The surface this nanobody covered on its target, a Rieske domain-containing protein from Pseudomonadota, was made mostly of strands and loops. It offered a tryptophan to pack against, several glutamates, a proline-leucine patch and backbone groups available for hydrogen bonding.

Target: MTDWTRVADEGDVTEGEPFPTEIDGVEIALYRMEGDILAMGDICTHEHVRLSTGWFEDGRIECPLHQSCFEVRTGKCVPGGPAWQDVPVYAVKIKDGEIYVKASS

Starting nanobody: EVQLVESGGGLVQPGGSLRLSCAASGRTDRIGIMAWYRQAPGKGRELVAGINRHGITGYADSVKGRFTISRDNAKNTLYLQMNSLRPEDTAVYYCAARRGGRPNDLVLDEELFNYWGQGTLVTVSS

Computed backbone of the complex, before any changes:
């Protein structure tokens, strides 16, 4: 179960708009940044809420509840909010205009 | 912080109309969704309508076709036009706001709303 899963067409993921998805019950969100497609876990490490419903700006996603922030390229928790644990990131590849994510690290 | 102040509530006869307003102030730059909720005596708070920054709207089934939510971004003001009012619309109406929200979506889960007004009473009675 470490295989790649097709999650979206490349054109479905646009700059500035987090794209929520799921692989086998694991909530994941896709982000387009400067042309790159990035995949990060979509559950805030402080509260069980999808980060993709929050505010995406300048490479960071802000949790809608308590404003914990995470860098989407790395999953690193930004100091200043109540979360203290990082969010996992996942490998991404694009094949024939489709986005694949490897949900297990 | 964000402050929300409702106005426009009152007593109205069944079949009548009211227009509620909610003035928003403070740090409103990341408020992507605003909504009206209501709470009748002895009942839980329930969604009435929501709207995002791009004009996408959603309504509770009980008010569809009778109520219209709108937003004046220049004035940071939310409105609820309530037509064809019924006694069961009697409630305290709350303005609510949440941070975030995808531009093309309207996620209105009550737990995501961190900012609430004090409420305005609407009474629909003969």
């Amino acid at each position: 179960m470490t295989d790649w899963t097709r999650v979206a067409d490349e054109g479905d993921v646009t700059e500035g708009e987090p794209f929520p998805t799921e692989i086998d019950g694991v909530e994941i969100a896709l982000y387009r940044m400067e042309g790159d497609i990035l995949a990060m876990g979509d559950i805030c490490t402080h509260e069980h809420v999808r980060l993709s419903t929050g505010w995406f700006e300048d490479g960071r996603i802000e949790c809608p509840l308590h404003q914990s922030c995470f860098e989407v390229r790395t999953g690193k928790c930004v100091p200043g909010g109540p979360a203290w644990q990082d969010v996992p990131v996942y490998a991404v590849k694009i094949k024939d205009g489709e986005i694949y994510v490897k949900a297990s690290s | 912080e964000v402050q929300l102040v409702e106005s426009g509530g009152g007593l109205v006869q069944p079949g009548g109309s009211l227009r509620l307003s909610c003035a928003a102030s403070g740090r409103t730059d990341r408020i992507g969704i605003m909504a009206w909720y209501r709470q009748a005596p002895g009942k839980g708070r329930e969604l009435v309508a929501g709207i995002n920054r791009h004009g996408i709207t959603g309504y509770a089934d009980s008010v569809k076709g009778r109520f219209t939510i709108s937003r004046d971004n220049a004035k940071n003001t939310l409105y609820l036009q309530m037509n064809s009012l019924r006694p069961e619309d009697t409630a305290v109406y709350y303005c609510a706001a949440r941070r975030g929200g995808r531009p093309n979506d309207l996620v209105l889960d009550e737990e995501l709303f961190n900012y609430w007004g004090q409420g305005t009473l609407v009474t629909v009675s003969s």

All structures and outcomes here were computed, by predicting each complex and assessing its interface, and none was measured. Residues are numbered sequentially along each chain, without an antibody scheme. Each variant was made from the best design so far, the reference, and compared with it.

## Variant 1: N104Y+V107L

In the binder's CDR3, N104 hydrogen-bonded to target E17, and V107 rested against target T53. Adding both mutations was predicted to make binding far weaker. No reliable complex emerged. The larger side chains may have fitted poorly, but neither could be blamed alone.

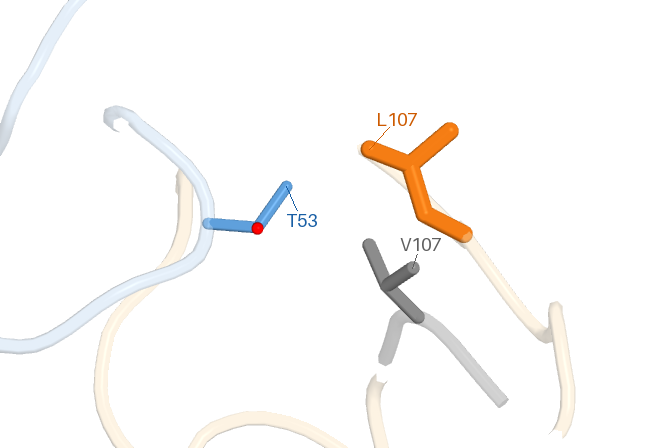
V107L beside target T53, with the old side chain in gray, the new one in orange and target residues in blue. These views use one predicted model apiece and draw its polar contacts as dashes; the description keeps to bonds found in a majority of the models.

## Variant 2: R98H+V107T

Both CDR3 residues met target T53, R98 by a hydrogen bond to its backbone and V107 by packing. Bearing these substitutions, the binder was expected to bind much less strongly. Its placement was too uncertain to read contacts. Histidine's shorter reach or threonine's polarity could have contributed.

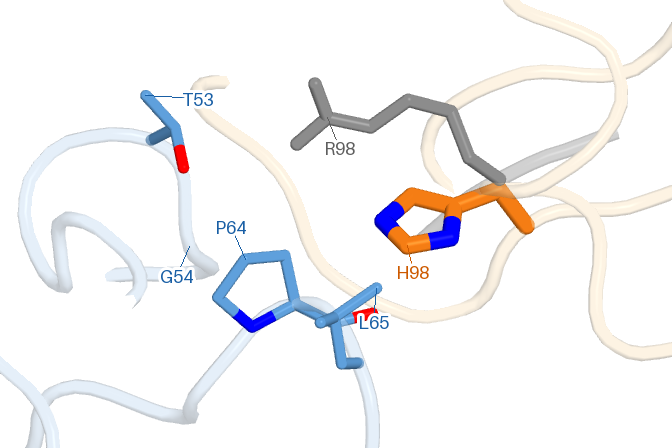
R98H with target T53, G54, P64 and L65.

## Variant 3: R30K

R30, in CDR1, lay against target W55 and formed salt bridges with E57 and E62. R30K left the binder holding far less tightly in the prediction, with no dependable pose. Since lysine kept the charge, the site probably needed arginine's flat guanidinium group, which can stack on a ring while bridging carboxylates.

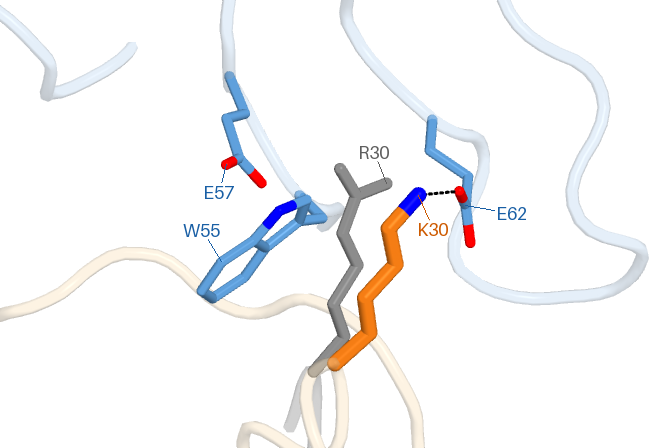
R30K with target W55, E57 and E62.

## Variant 4: R30M+E111M

Binder R30 engaged target W55, E57 and E62, whereas E111 in CDR3 only grazed target L65. Introducing the methionines made computed binding far weaker. The binder could not be placed with confidence. Methionine cannot form salt bridges, making position 30 the likelier cause, though this pair did not isolate it.

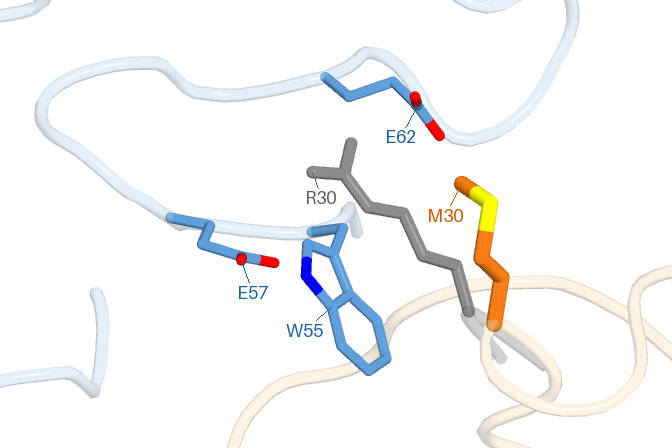
R30M, overlaid on the reference pose, with target W55, E57 and E62.

## Variant 5: R98F

Here binder R98, which hydrogen-bonded to the backbone of target T53, was changed alone. With phenylalanine there, the binder was predicted to bind much less strongly. The model gave no trustworthy arrangement, plausibly because a phenyl ring has no donor to replace that bond.

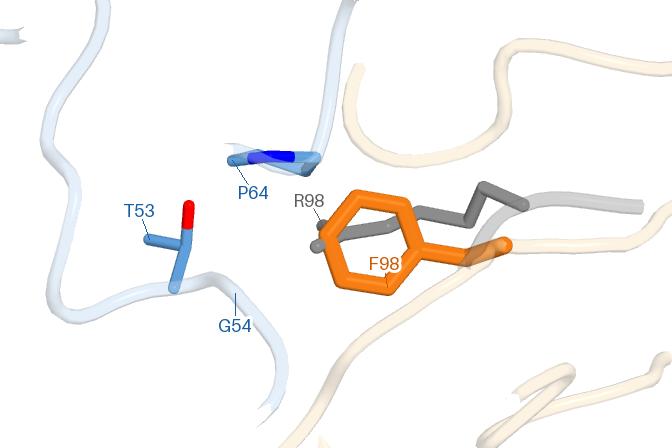
R98F with target T53, G54 and P64.

## Variant 6: N114R

N114, late in CDR3, hydrogen-bonded to the backbone of target L65. N114R left the modelled binder attached more tightly, and this became the reference. Arginine kept that bond and added one to target Q67, so its longer reach probably helped. Elsewhere, binder R98 gained a further hydrogen bond to target T53, while V107 stopped packing there.

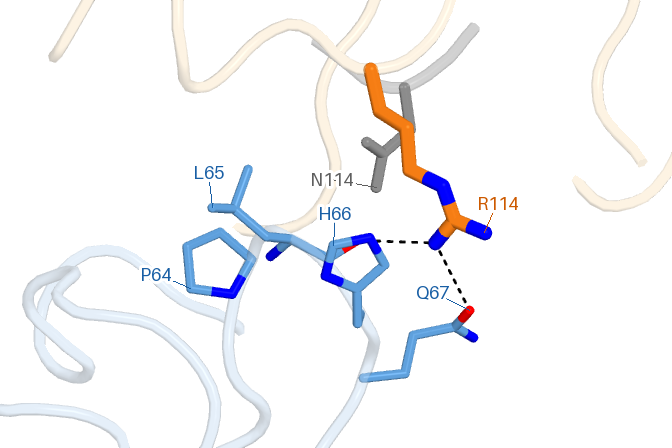
N114R with target P64, L65, H66 and Q67.

## Variant 7: R102N

R102, in CDR3, lay across target E17, P18 and P20. Adding R102N was expected to weaken binding. Asparagine hydrogen-bonded to the backbones of target P18 and S52 and touched T53, while binder D105 and L112 gained packing. However, binder G101 lost its backbone bond to T53 and N104 its packing on E17, suggesting that the loop's adjustment cost more than it returned.

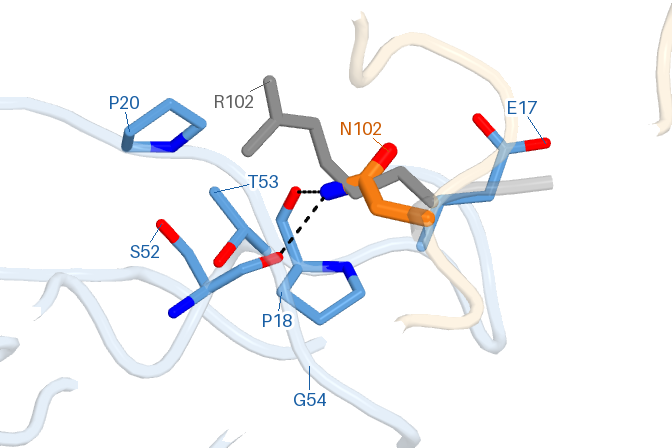
R102N with target E17, P18, P20, S52 and T53.

## Variant 8: G100R

G100, in CDR3, made only glancing contact with target T53, G54 and W55. Carrying G100R, the binder bound far less strongly in the prediction. No convincing complex formed. The loop may have needed glycine's small size or backbone freedom to lie close to the target.

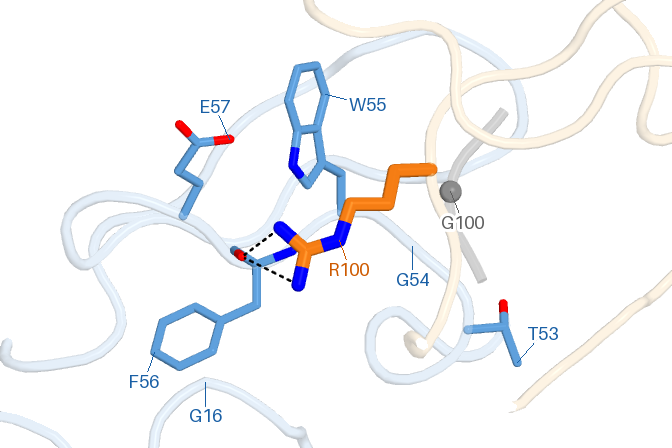
G100R with target G16 and the stretch from T53 to E57.

## Variant 9: R98W

In the reference, binder R98 hydrogen-bonded to both the backbone and side chain of target T53. R98W was computed to leave the binder less tightly bound. Tryptophan kept the backbone bond, presumably through its ring NH, and packed against T53, but lost the side-chain bond. Binder R102 traded packing on target P18 and P20 for a salt bridge with E17, and binder L112 came off target L65. The losses apparently outweighed the gains.

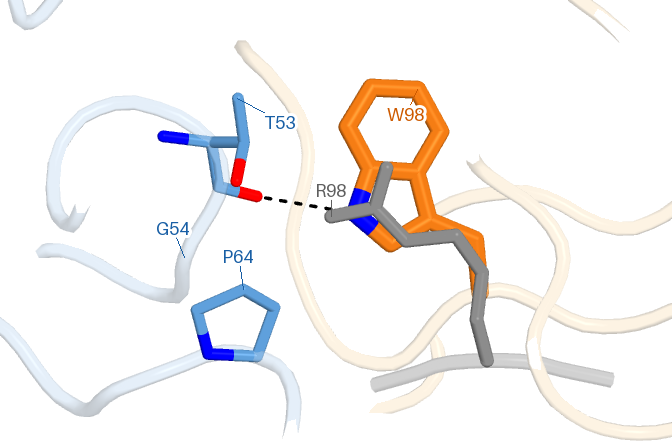
R98W with target T53, G54 and P64.

## Variant 10: R114H

Binder R114 hydrogen-bonded to target Q67 and the backbone of L65. Putting histidine there made predicted binding weaker. H114 merely brushed L65 and H66, probably lacking the reach or geometry for those bonds. Binder R98 also lost a bond to T53, and L112 its packing on L65.

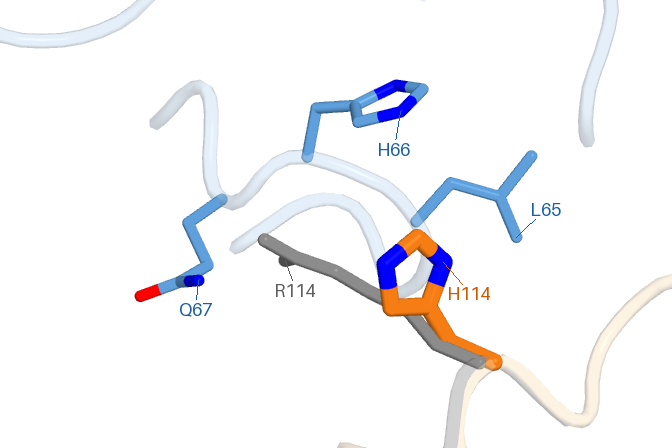
R114H with target L65, H66 and Q67.

## Variant 11: G32F

G32, in CDR1, lightly touched target W55. Bearing G32F, the binder was expected to bind much less strongly. Its position on the target became uncertain. With binder R30 and CDR2's R53 already against W55, there may have been no room for another ring.

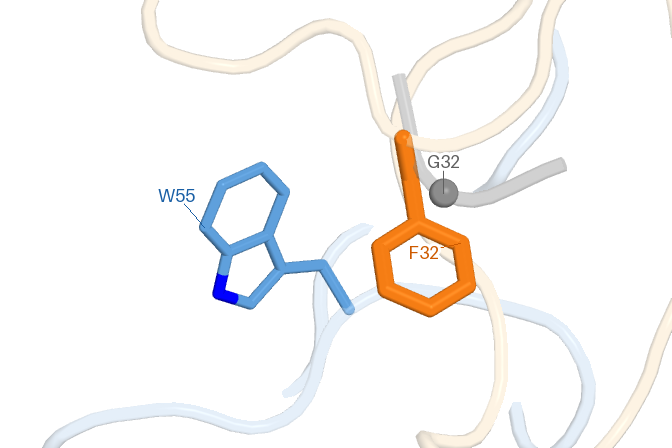
G32F beside target W55.

## Variant 12: R30V+G101T

Binder R30 contacted target W55, E57 and E62, and G101 in CDR3 paired backbone to backbone with target T53 and G54. Together the mutations left modelled binding far looser, with no reliable pose. Valine could not supply salt bridges, and branched threonine may have strained the pairing, but their shares were not separable.

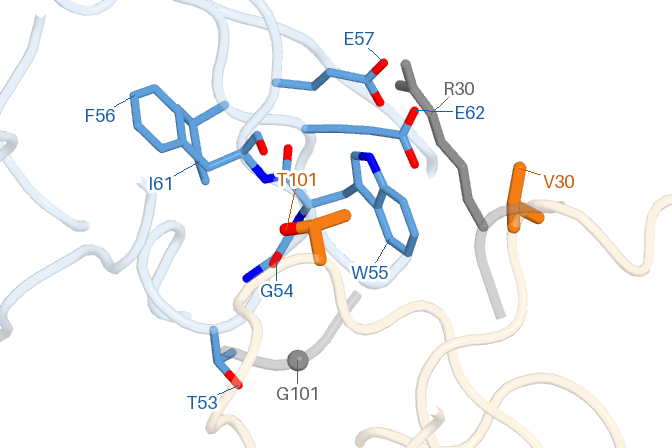
R30V+G101T, overlaid on the reference pose, with target T53, G54, W55, E57 and E62.

## Variant 13: R30K+R99N

Binder R30 and CDR3's R99 both formed salt bridges with target E62, and R99 also leaned on P64 and Q67. Adding this pair was predicted to weaken binding greatly. No contacts could be trusted. R30K alone had done similar damage earlier, so this said little about R99N.

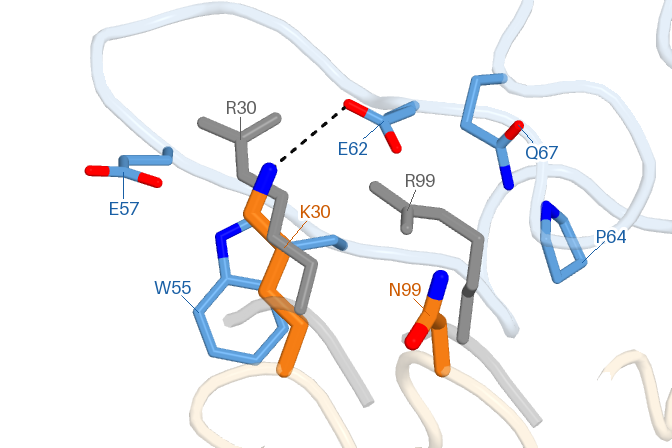
R30K+R99N with target W55, E57, E62, P64 and Q67.

## Variant 14: P103G+N104R

These CDR3 neighbours both packed against target E17, and N104 also hydrogen-bonded to it. With both substitutions, the binder was computed to bind more strongly, and they were carried forward. G103 hardly touched E17, while R104 packed against it and bonded to it through the binder's backbone. Binder R102 moved from target E17 and P18 to W55 and the backbone of F56, and R98 exchanged a T53 hydrogen bond for packing. Removing proline may have let the loop resettle, although neither mutation was tested alone.

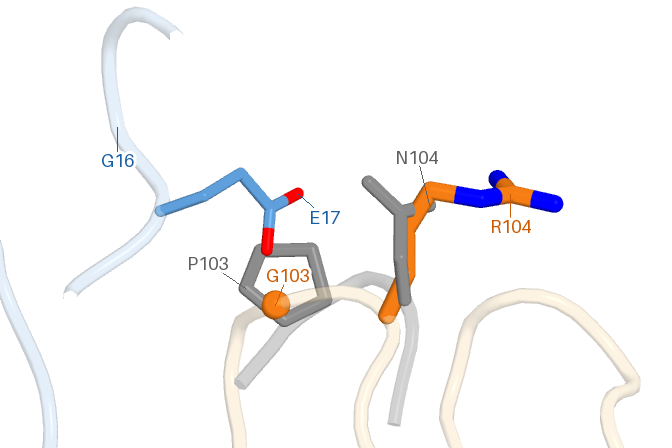
P103G+N104R with target G16 and E17.

## Variant 15: G101Q+R114W

Binder G101 paired with the backbone of target T53 and G54, while R114 now packed against target L65 and bonded to its backbone. These mutations were predicted to leave the binder far less tightly bound. Q101 kept the pairing and added packing on T53, but W114 only skimmed target H66, and binder R102 lost its bond to F56. The lost hydrogen bonds probably mattered, though either mutation could have driven the drop.

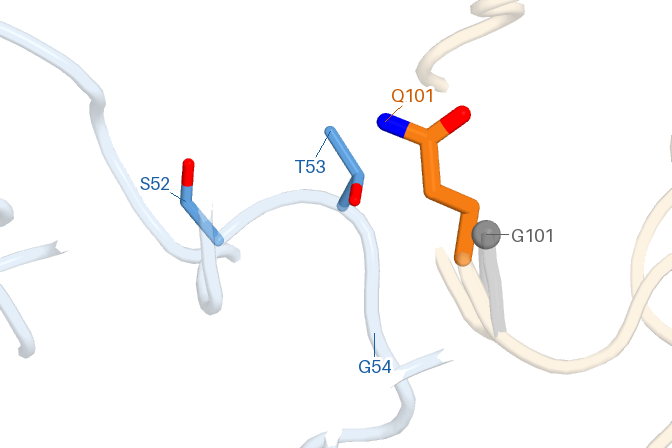
G101Q with target S52, T53 and G54.

## Variant 16: R98F+R114V

Each binder arginine combined packing with a bond to target backbone, R98 at T53 and R114 at L65. Replacing both made modelled binding weaker. F98 settled against target P64, and V114 scarcely reached L65. Nonpolar contact seemingly could not make up for the hydrogen bonds.

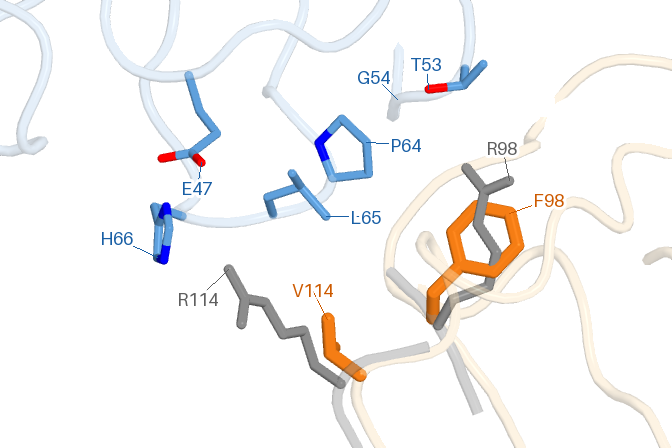
R98F+R114V with target E47, T53, P64 and L65.

## Variant 17: R102N+D105K

Binder R102 now lay against target W55 and E57 and bonded to the F56 backbone, while D105, also in CDR3, had no consistent contact. Bearing both substitutions, the binder was expected to bind more strongly, and it became the reference. N102 kept the W55 and F56 contacts, and K105 just reached target E17. Binder R99 gained packing on P64 as V107 lost it on T53.

R102N alone had hurt in variant 7. The altered loop may have suited asparagine better, or swapping a negative charge for a positive one near E17 may have supplied the gain.

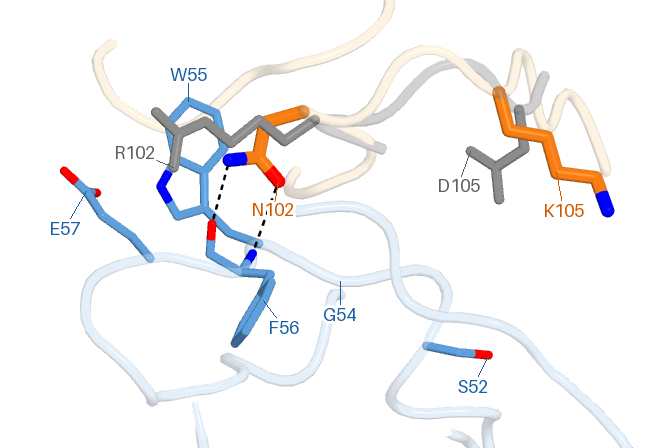
R102N+D105K with target S52, G54, W55, F56 and E57.

## Variant 18: E111R

Binder E111 had only marginal contact with target L65. E111R left predicted binding about as tight as before, so the reference stayed. R111 hydrogen-bonded to the backbone of target H48, and binder L112 gained packing on P64. The contacts did not explain the lack of benefit.

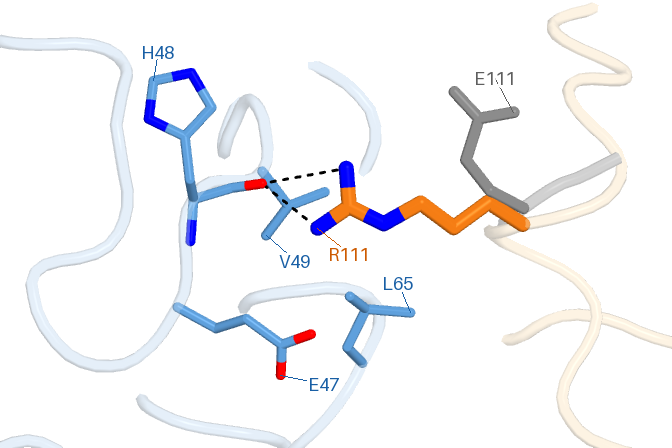
E111R with target E47, H48, V49 and L65.

## What the predictions favored

The best design was variant 17, carrying R102N+P103G+N104R+D105K+R114 in place of the starting residues, the last through N114R. It had a confidently modelled interface and was predicted to bind far better than the start.

Final nanobody: EVQLVESGGGLVQPGGSLRLSCAASGRTDRIGIMAWYRQAPGKGRELVAGINRHGITGYADSVKGRFTISRDNAKNTLYLQMNSLRPEDTAVYYCAARRGGNGRKLVLDEELFRYWGQGTLVTVSS

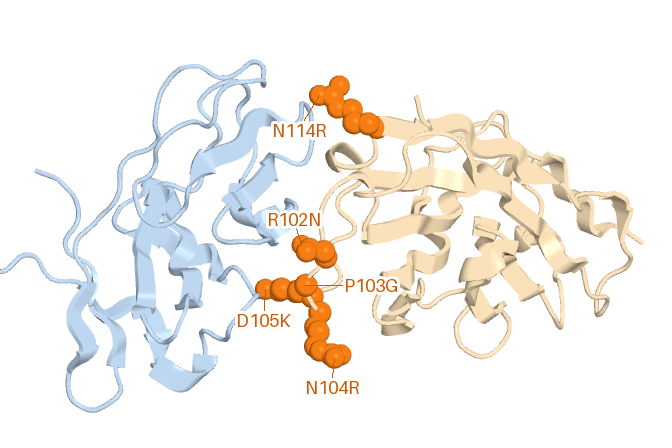
The whole final complex, with the target in pale blue, the binder in pale orange and side chains that differ from the start as orange spheres.

The predictions favored arginine at binder position 30, against target W55, E57 and E62, where even lysine fell short. They also preferred arginine at 98, bonding to the T53 backbone, and at 114, which in the final complex packed against L65 and formed a salt bridge with E47. Binder R53 on W55, R99 on E62, L112 on T53 and the backbone pairing of G101 also carried the interface, though none was tested alone.

In the middle of CDR3, the favored combination was asparagine at 102 against target W55 and F56, flexible glycine at 103, and positive side chains at 104 and 105 near E17, best treated as a set. The changes to avoid were bulky replacements for binder G32 and G100, and aromatic or nonpolar replacements for the arginines at 30, 98 and 114.